Engineer: The target is a PqqD family protein from Rhodospirillum rubrum: MERRPDHSKDFAFMITLASRIAIRPGLMAREIDDEMVMMDIESGQYFTLDGVGTEVWRLLGQPIQVSTLGDRLMELYEGDRTAIDADLLRFLESLLEKRLIEIRP

The starting antibody Fv has a heavy chain (HC) and a light chain (LC), each numbered sequentially: VH: DVQLQESGPSLVKPSQTLSLTCSVTGDIDFLQKWSWIRKFPGNRLEYMGYVELFNVPNYNPSLKSRISITRDTSKNQYYLDLNSVTTEDTATYYCANWRLQYWGQGTLVTVSA VL: DIVLTQSPATLSVTPGNSVSLSCRASQSVGNKLHWYQQKSHESPRLLIKYASTLESGIPSRFSGSGSGTDFTLSINSVETEDFGMYFCQQRLGSIFTFGGGTKLEIK

Here is the predicted structure of the unmutated complex.
């Protein structure tokens, strides 16, 4: 049986501006020297974020709608909303694929 | 699979701005930071800087007054502008992902009167 | 800046022999030292990451060792396709630096 790759870049993202997202509960995370170090407790895999990625992660402290996260980012960064949303959606898709976040109802 | 392609002029006059575009295709959703590197005659490599989310850059201090690296995610394009060039900026310019795993083929830019 | 010093500048070898290339850092970089190959008219190719981890698709005759300030790239039984430039690169800080390179050439 052939499986299609899960590539959302040619189609709509799994995450949309209407999606509600949250950090997956199976992670250990600790901020060290402006980096966020995360470990999946079950697999033992490590992930790191730094720079702006750490800032976005801090804003995920509670479940949040993506459009609301975009509103917060518009207060913090220079750029038009479309550009910020595009970057945000791509970043969140990568976190979802790494199982660092989940979509909530 | 990730493919990168540099484009822009091959000849720039001193004091002008060198402007290059990196076009990226393939499985790039996990690649959030994009770098520019140059190789001078004589095989010396210099890391120029990168751009990350929301057009936030990080530049080599030696270039900070002259360099701008930006992104347009909707086009999958990343840009290098280097102002006030001199003949010492003659080099082959590469774009790459932040970890320098995937590289473009490089483009030679000659700065000459 | 973290300076990476590579030696020798040129290394002549007969195919089939083994070689070692040196990279020294001006301060400790832990294991955040990487090795690249660049053949004529090609882009750099990542060989070794984090001092000793072989990149996928790279022949096992390549290996890396060292930590802190002293690093070695070894090529066991050099093949004709291995001739070219070799660079070390550090990724400790936000701004990376490269060594000056070692040219591997046929003896």
């Amino acid at each position: 049986m052939e499986r299609r790759p899960d590539h959302s870049k040619d189609f709509a993202f799994m995450i949309t501006l209407a999606s509600r997202i949250a950090i997956r509960p199976g992670l250990m995370a600790r901020e060290i020297d402006d980096e966020m170090v995360m470990m999946d407790i079950e697999s033992g895999q490590y992930f790191t974020l730094d720079g702006v990625g750490t800032e976005v992660w801090r804003l995920l402290g509670q479940p949040i709608q993506v459009s609301t996260l975009g509103d917060r980012l518009m207060e913090l960064y220079e750029g038009d909303r479309t550009a910020i949303d595009a970057d945000l959606l791509r970043f969140l898709e990568s976190l979802l694929e790494k199982r660092l976040i989940e979509i909530r109802p | 699979d990730v493919q990168l392609q540099e484009s822009g002029p091959s000849l720039v006059k001193p004091s002008q701005t060198l402007s290059l575009t990196c076009s990226v295709t393939g499985d790039i959703d996990f690649l959030q930071k994009w770098s520019w590197i140059r190789k001078f005659p004589g095989n010396r490599l210099e890391y120029m800087g990168y751009v990350e989310l929301f057009n936030v850059p990080n530049y080599n201090p030696s270039l900070k007054s002259r360099i701008s690296i930006t992104r347009d995610t909707s086009k999958n394009q990343y840009y290098l502008d280097l102002n006030s060039v001199t003949t010492e900026d003659t080099a082959t310019y590469y774009c790459a992902n932040w970890r320098l795993q995937y590289w473009g083929q490089g483009t030679l830019v000659t700065v000459s009167a | 800046d973290i300076v990476l010093t590579q030696s020798p500048a040129t290394l002549s070898v007969t195919p089939g022999n083994s070689v070692s290339l040196s990279c020294r850092a001006s301060q400790s970089v832990g294991n955040k030292l990487h090795w690249y190959q660049q053949k004529s008219h090609e882009s750099p190719r990542l060989l070794i990451k984090y001092a000793s981890t072989l990149e996928s698709g790279i022949p096992s005759r390549f290996s890396g060792s060292g930590s802190g300030t002293d690093f070695t790239l070894s090529i066991n039984s050099v093949e004709t396709e291995d001739f070219g430039m070799y660079f070390c690169q550090q990724r400790l800080g936000s701004i990376f630096t490269f060594g000056g390179g070692t040219k591997l050439e046929i003896k």

What is the site like?

Analyst: It combines hydrophobic target residues, including V52, I84 and F91, with acidic ones, including D33, D34, E35, D50 and D87. All structures and outcomes here are computed, with no experimental confirmation.

Engineer: HC F30 grazes target S94 and K98, while HC F54 nestles among target V52, V56, L73, Y77, I84, D87 and L88. Is HC F30Y/F54N a weaker or stronger partner?

Analyst: Far weaker, the prediction says, with no reliable pose. Polar asparagine probably suits that greasy pocket poorly, though either substitution could be responsible.

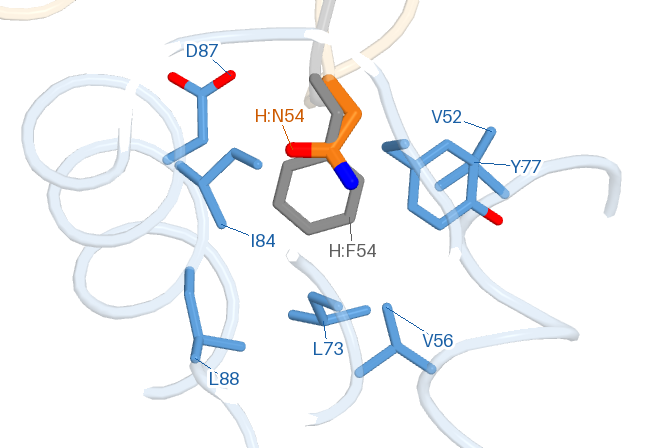
HC F54N is overlaid on the earlier pose near target V52, Y77 and I84, with the old side chain gray, the new orange and target residues blue. Only one of the repeated predictions is pictured each time, with dashes for its possible hydrogen bonds; the discussion ignores those that don't recur across predictions.

Engineer: Is HC F30K/F54K, replacing the same rings, likely to hurt the interaction?

Analyst: Yes, predicted binding suffers badly, and no placement is convincing. Burying a charge at HC 54 is a plausible cost.

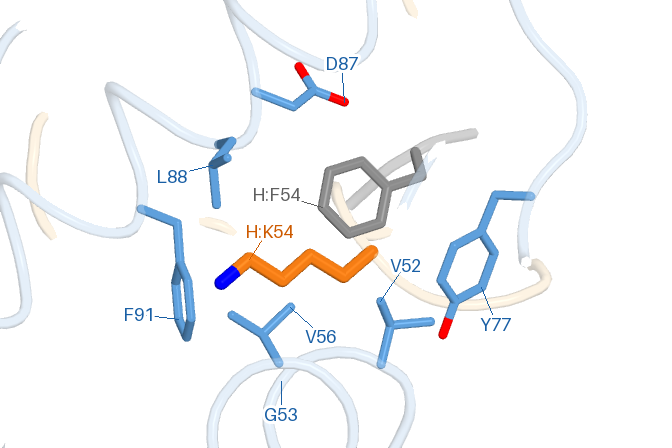
HC F54K is overlaid on the earlier pose near target V52, Y77 and L88.

Engineer: HC L31 has no consistent target contact. Does L31Y bind more tightly or more loosely than the starting design?

Analyst: More tightly, as modelled, so it becomes the current lead. Tyrosine makes no consistent contact either, but HC D29 now meets target R90, suggesting an indirect effect on the loop.

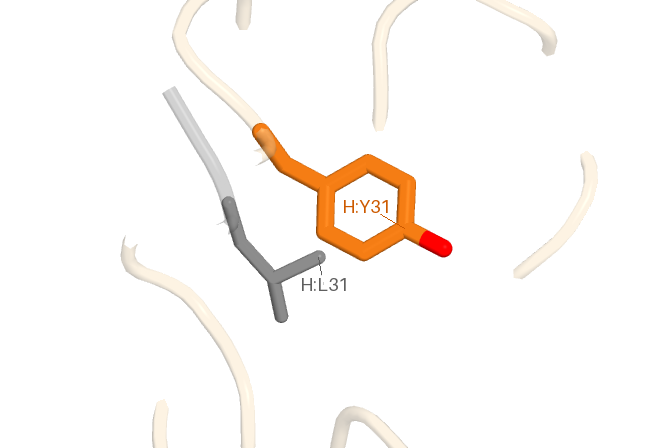
HC L31Y is shown with no target residue close enough to draw.

Engineer: HC Q32 touches target F91, HC L53 touches target V52, D87 and F91, and HC F54 fills its pocket. Would Q32W/L53K/F54V bind weaker or stronger?

Analyst: Stronger is the prediction, and all three carry forward. The pose shifts. HC W32 lies against target V52, G53, D87 and F91, with a backbone hydrogen bond to D50. HC K53 meets target D87, HC V54 meets target V52, Y77 and I84, and HC F30 settles against target F91 and S94. The new aromatic packing may outweigh losses such as the salt bridge from HC K33 to target D50, but no substitution earns sole credit.

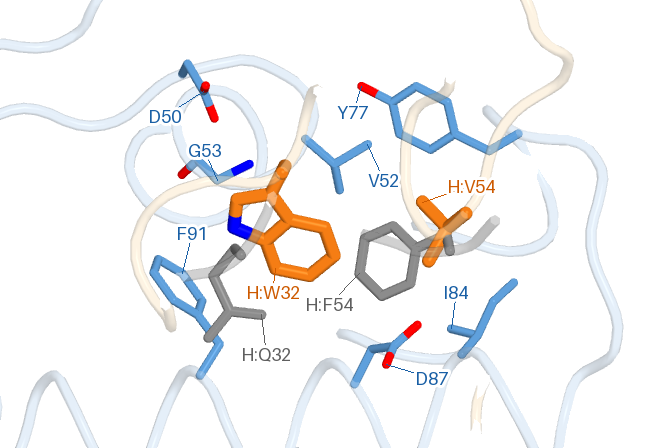
HC F54V and Q32W appear with target D50, V52, Y77 and F91.

Engineer: Given those contacts, is HC W32H/V54I a weaker or stronger partner?

Analyst: Much weaker, by prediction, and its pose is uncertain. Histidine may cover too little surface, though isoleucine could contribute.

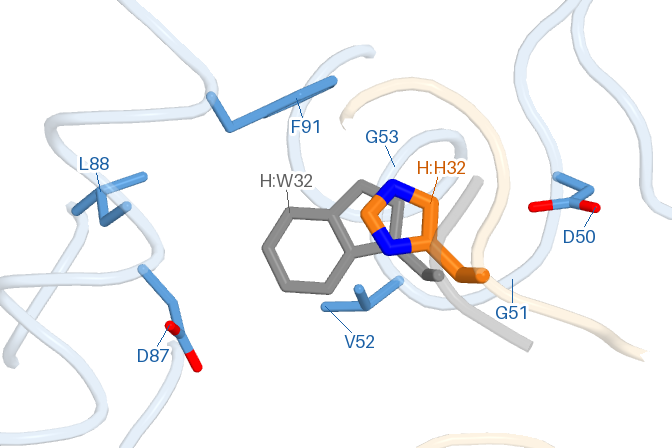
HC W32H appears with target D50, V52 and F91.

Engineer: HC F30 now sits among target F47, L49, F91, S94, L95, K98 and L100. Is F30P likely to hurt?

Analyst: Yes, a severe loss is expected, with no dependable pose. Proline probably cannot fill this largely hydrophobic pocket and may distort the loop.

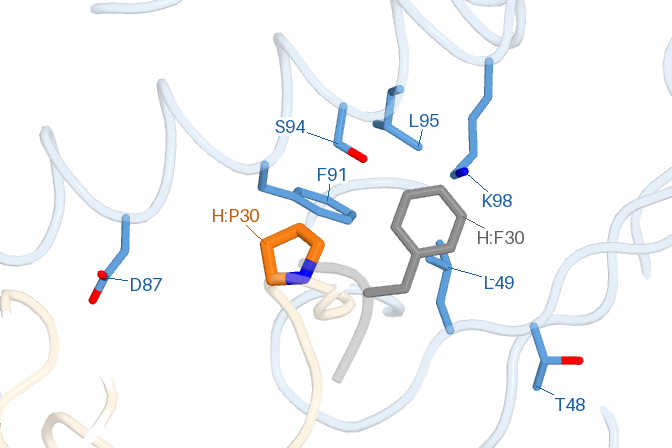
HC F30P is overlaid on the earlier pose near target L49, F91 and L95.

Engineer: HC K53 rests against target D87, and HC Q101 has no stable contact. Does K53L/Q101Y bind more tightly or more loosely than the current lead?

Analyst: Far more loosely, as computed. No trustworthy pose emerges, and the contacts do not explain so large a drop.

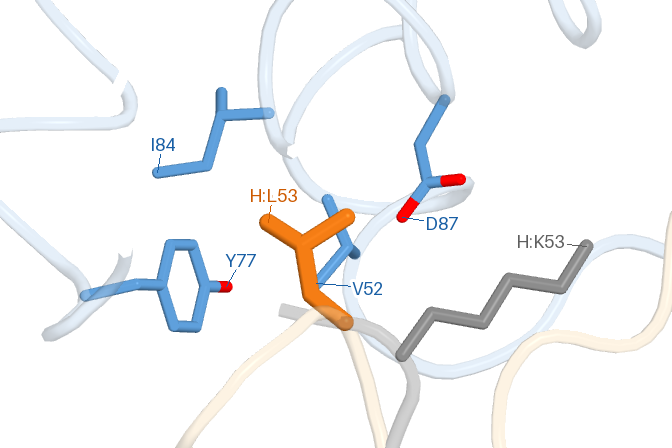
HC K53L appears with target V52, I84 and D87.

Engineer: HC W32 covers target V52, G53, D87 and F91, and HC R99 forms a salt bridge with target E35. Would W32H/R99K bind weaker or stronger?

Analyst: Much weaker is the expectation. Lysine keeps the bridge, while histidine loses target G53 and D87, making the smaller ring the likelier cause.

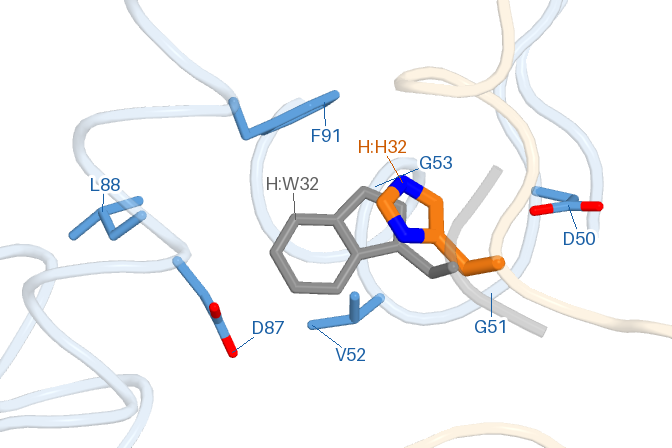
HC W32H appears with target G53, D87 and F91.

Engineer: HC E52 hydrogen-bonds to the backbone of target V52, HC V54 touches target V52, Y77 and I84, and LC Y50 brushes target D33 and E35. Is HC E52D/V54I with LC Y50N a weaker or stronger partner?

Analyst: Far weaker in the prediction, with no settled pose. The shorter aspartate may miss that backbone, but the three effects cannot be separated.

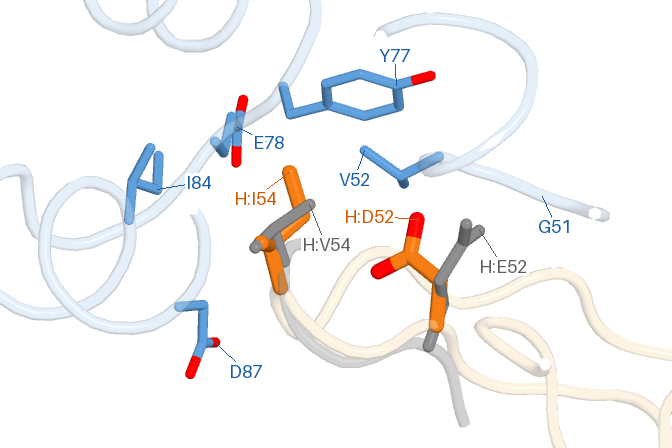
HC V54I and E52D appear with target V52, Y77 and I84.

Engineer: HC K33 touches target G51, while HC Q101 still lacks a steady partner. Is K33R/Q101Y likely to hurt?

Analyst: No, it is predicted to help, and both join the current lead. HC R33 keeps target G51 and adds a backbone hydrogen bond to D50, while HC Y101 makes no lasting contact. That bond may matter, though neither substitution is tested alone.

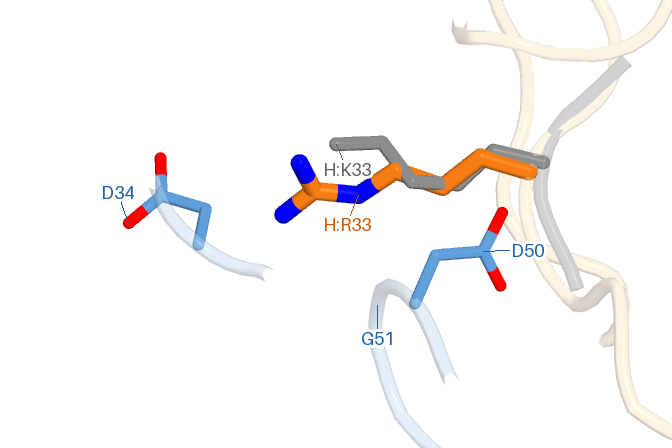
HC K33R appears with target D34, D50 and G51.

Engineer: HC K53 now only skims target D87. Does K53R bind more tightly or more loosely?

Analyst: Neither; modelled binding is about equal, so lysine stays. Arginine keeps the positive charge but approaches target R90, whose like charge may cancel any benefit.

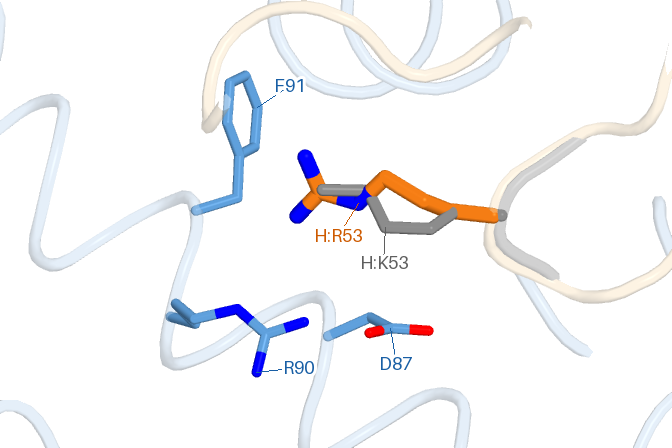
HC K53R appears with target D87, R90 and F91.

Engineer: HC F30 occupies its pocket, HC R33 bonds to target D50, and HC R99 pairs with target E35. Would F30W/R33E/R99D bind weaker or stronger?

Analyst: Much weaker, as predicted, with no credible pose. The new acids probably repel the target's acidic patch, and tryptophan may crowd the pocket.

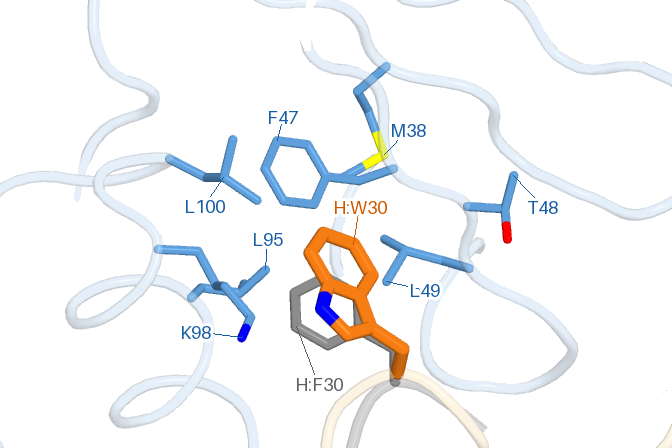
HC F30W is overlaid on the earlier pose near target F47, L49 and L95.

Engineer: HC R33 contacts target D50 and G51, HC W98 target D34 and D50, and LC Y50 target D33. Is HC R33K/W98E with LC Y50V a weaker or stronger partner?

Analyst: Far weaker, as computed, despite new hydrogen bonds elsewhere. Valine retains target D33, but lysine loses steady contact and glutamate lands near target D50. Trading aromatic packing for repulsion likely contributes.

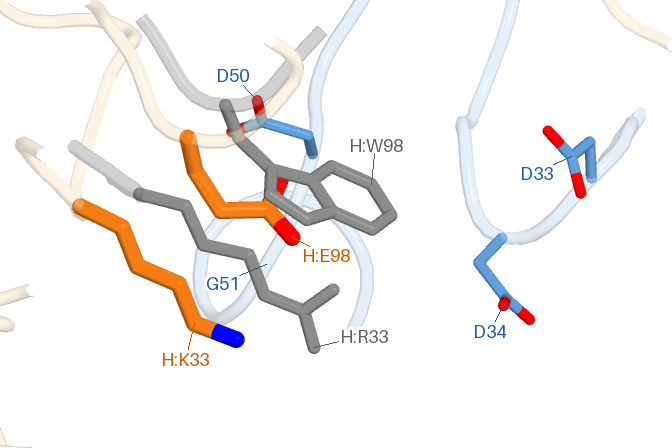
HC W98E and R33K appear with target D34, D50 and G51.

Engineer: HC D29 lies against target R90 and S94. Is D29I likely to hurt?

Analyst: Yes, predicted binding falls sharply. Yet isoleucine keeps both contacts and adds target F91, and HC R33 gains a salt bridge with target D34. The contacts leave this unexplained; perhaps an acid better suits target R90.

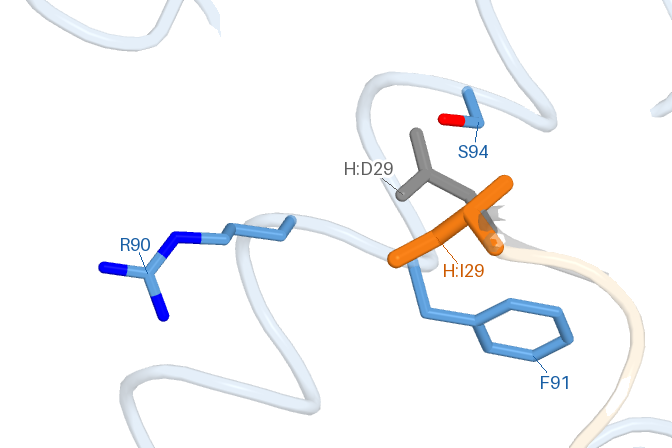
HC D29I appears with target R90, F91 and S94.

Engineer: HC W32 still spans target V52, G53, D87 and F91, and HC K53 grazes target D87. Does W32H/K53L bind more tightly or more loosely?

Analyst: Far more loosely, by prediction, without a reliable pose. Reduced ring packing is plausible, but both substitutions also occur in other losing variants.

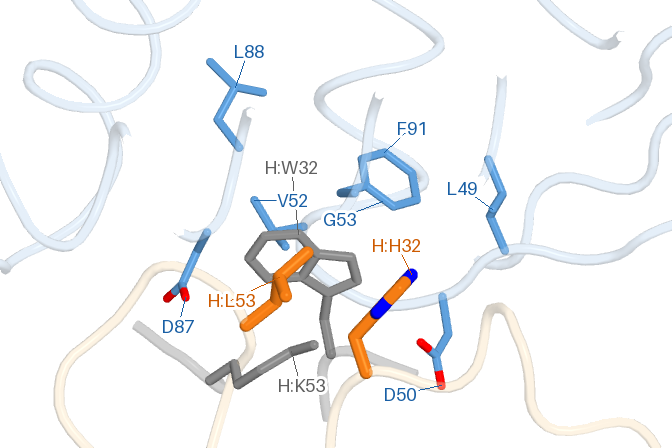
HC W32H and K53L appear with target V52, D87 and F91.

Engineer: From those same contacts, would HC W32H alone bind weaker or stronger than the current lead?

Analyst: Much weaker, as modelled. Histidine keeps the backbone hydrogen bond to target D50 and touches V52 and F91, but loses G53 and D87. HC V54 also loses target I84, and HC R71 its salt bridge with target D87. Tryptophan's breadth probably supports the surrounding interface.

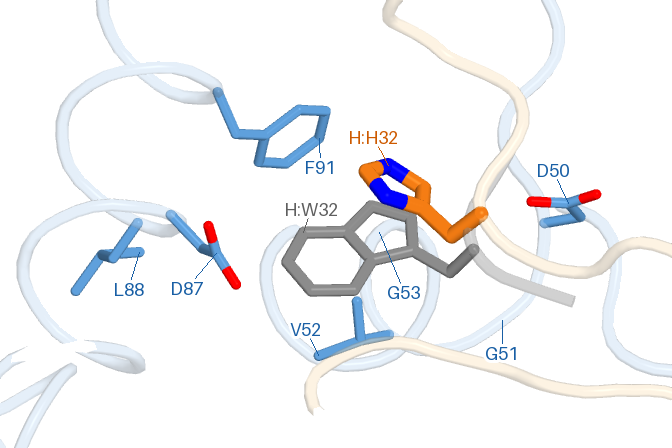
HC W32H appears with target D50, G53 and D87.

Engineer: Which design is best overall?

Analyst: HC L31Y/Q32W/K33R/L53K/F54V/Q101Y with LC unchanged, confidently posed and predicted to be far better than the start: VH: DVQLQESGPSLVKPSQTLSLTCSVTGDIDFYWRWSWIRKFPGNRLEYMGYVEKVNVPNYNPSLKSRISITRDTSKNQYYLDLNSVTTEDTATYYCANWRLYYWGQGTLVTVSA VL: DIVLTQSPATLSVTPGNSVSLSCRASQSVGNKLHWYQQKSHESPRLLIKYASTLESGIPSRFSGSGSGTDFTLSINSVETEDFGMYFCQQRLGSIFTFGGGTKLEIK

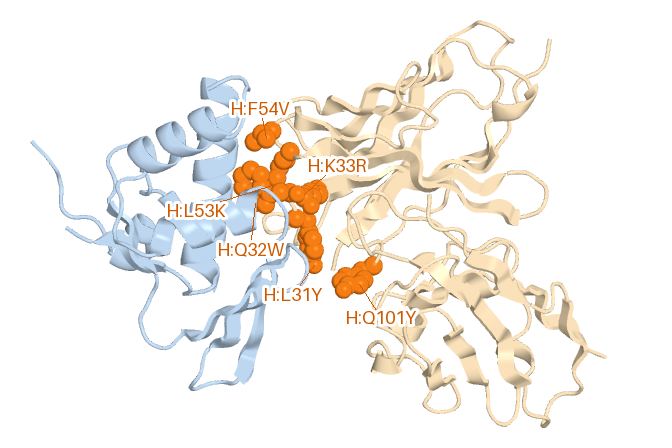
The final complex shows the target pale blue, the binder pale orange and the changed side chains as orange spheres.

Engineer: What does this target want from a binder?

Analyst: The predictions favor phenylalanine at HC 30 in the pocket around target F47, L49 and L95, tryptophan at HC 32 across target V52 and F91, and aspartate at HC 29 beside target R90. Tyrosine at HC 31 seems to help indirectly.

With less direct evidence, they favor HC E52 reaching the backbone of target V52, a hydrophobic HC 54, here valine, and HC W98 against target D34 and D50. Basic residues suit the target's acids: HC R33 near D50, HC R71 at D87, HC R99 at E35 and LC K32 at D33. They disfavor histidine at HC 32, proline at HC 30, isoleucine at HC 29 and, probably, acids facing the acidic patch.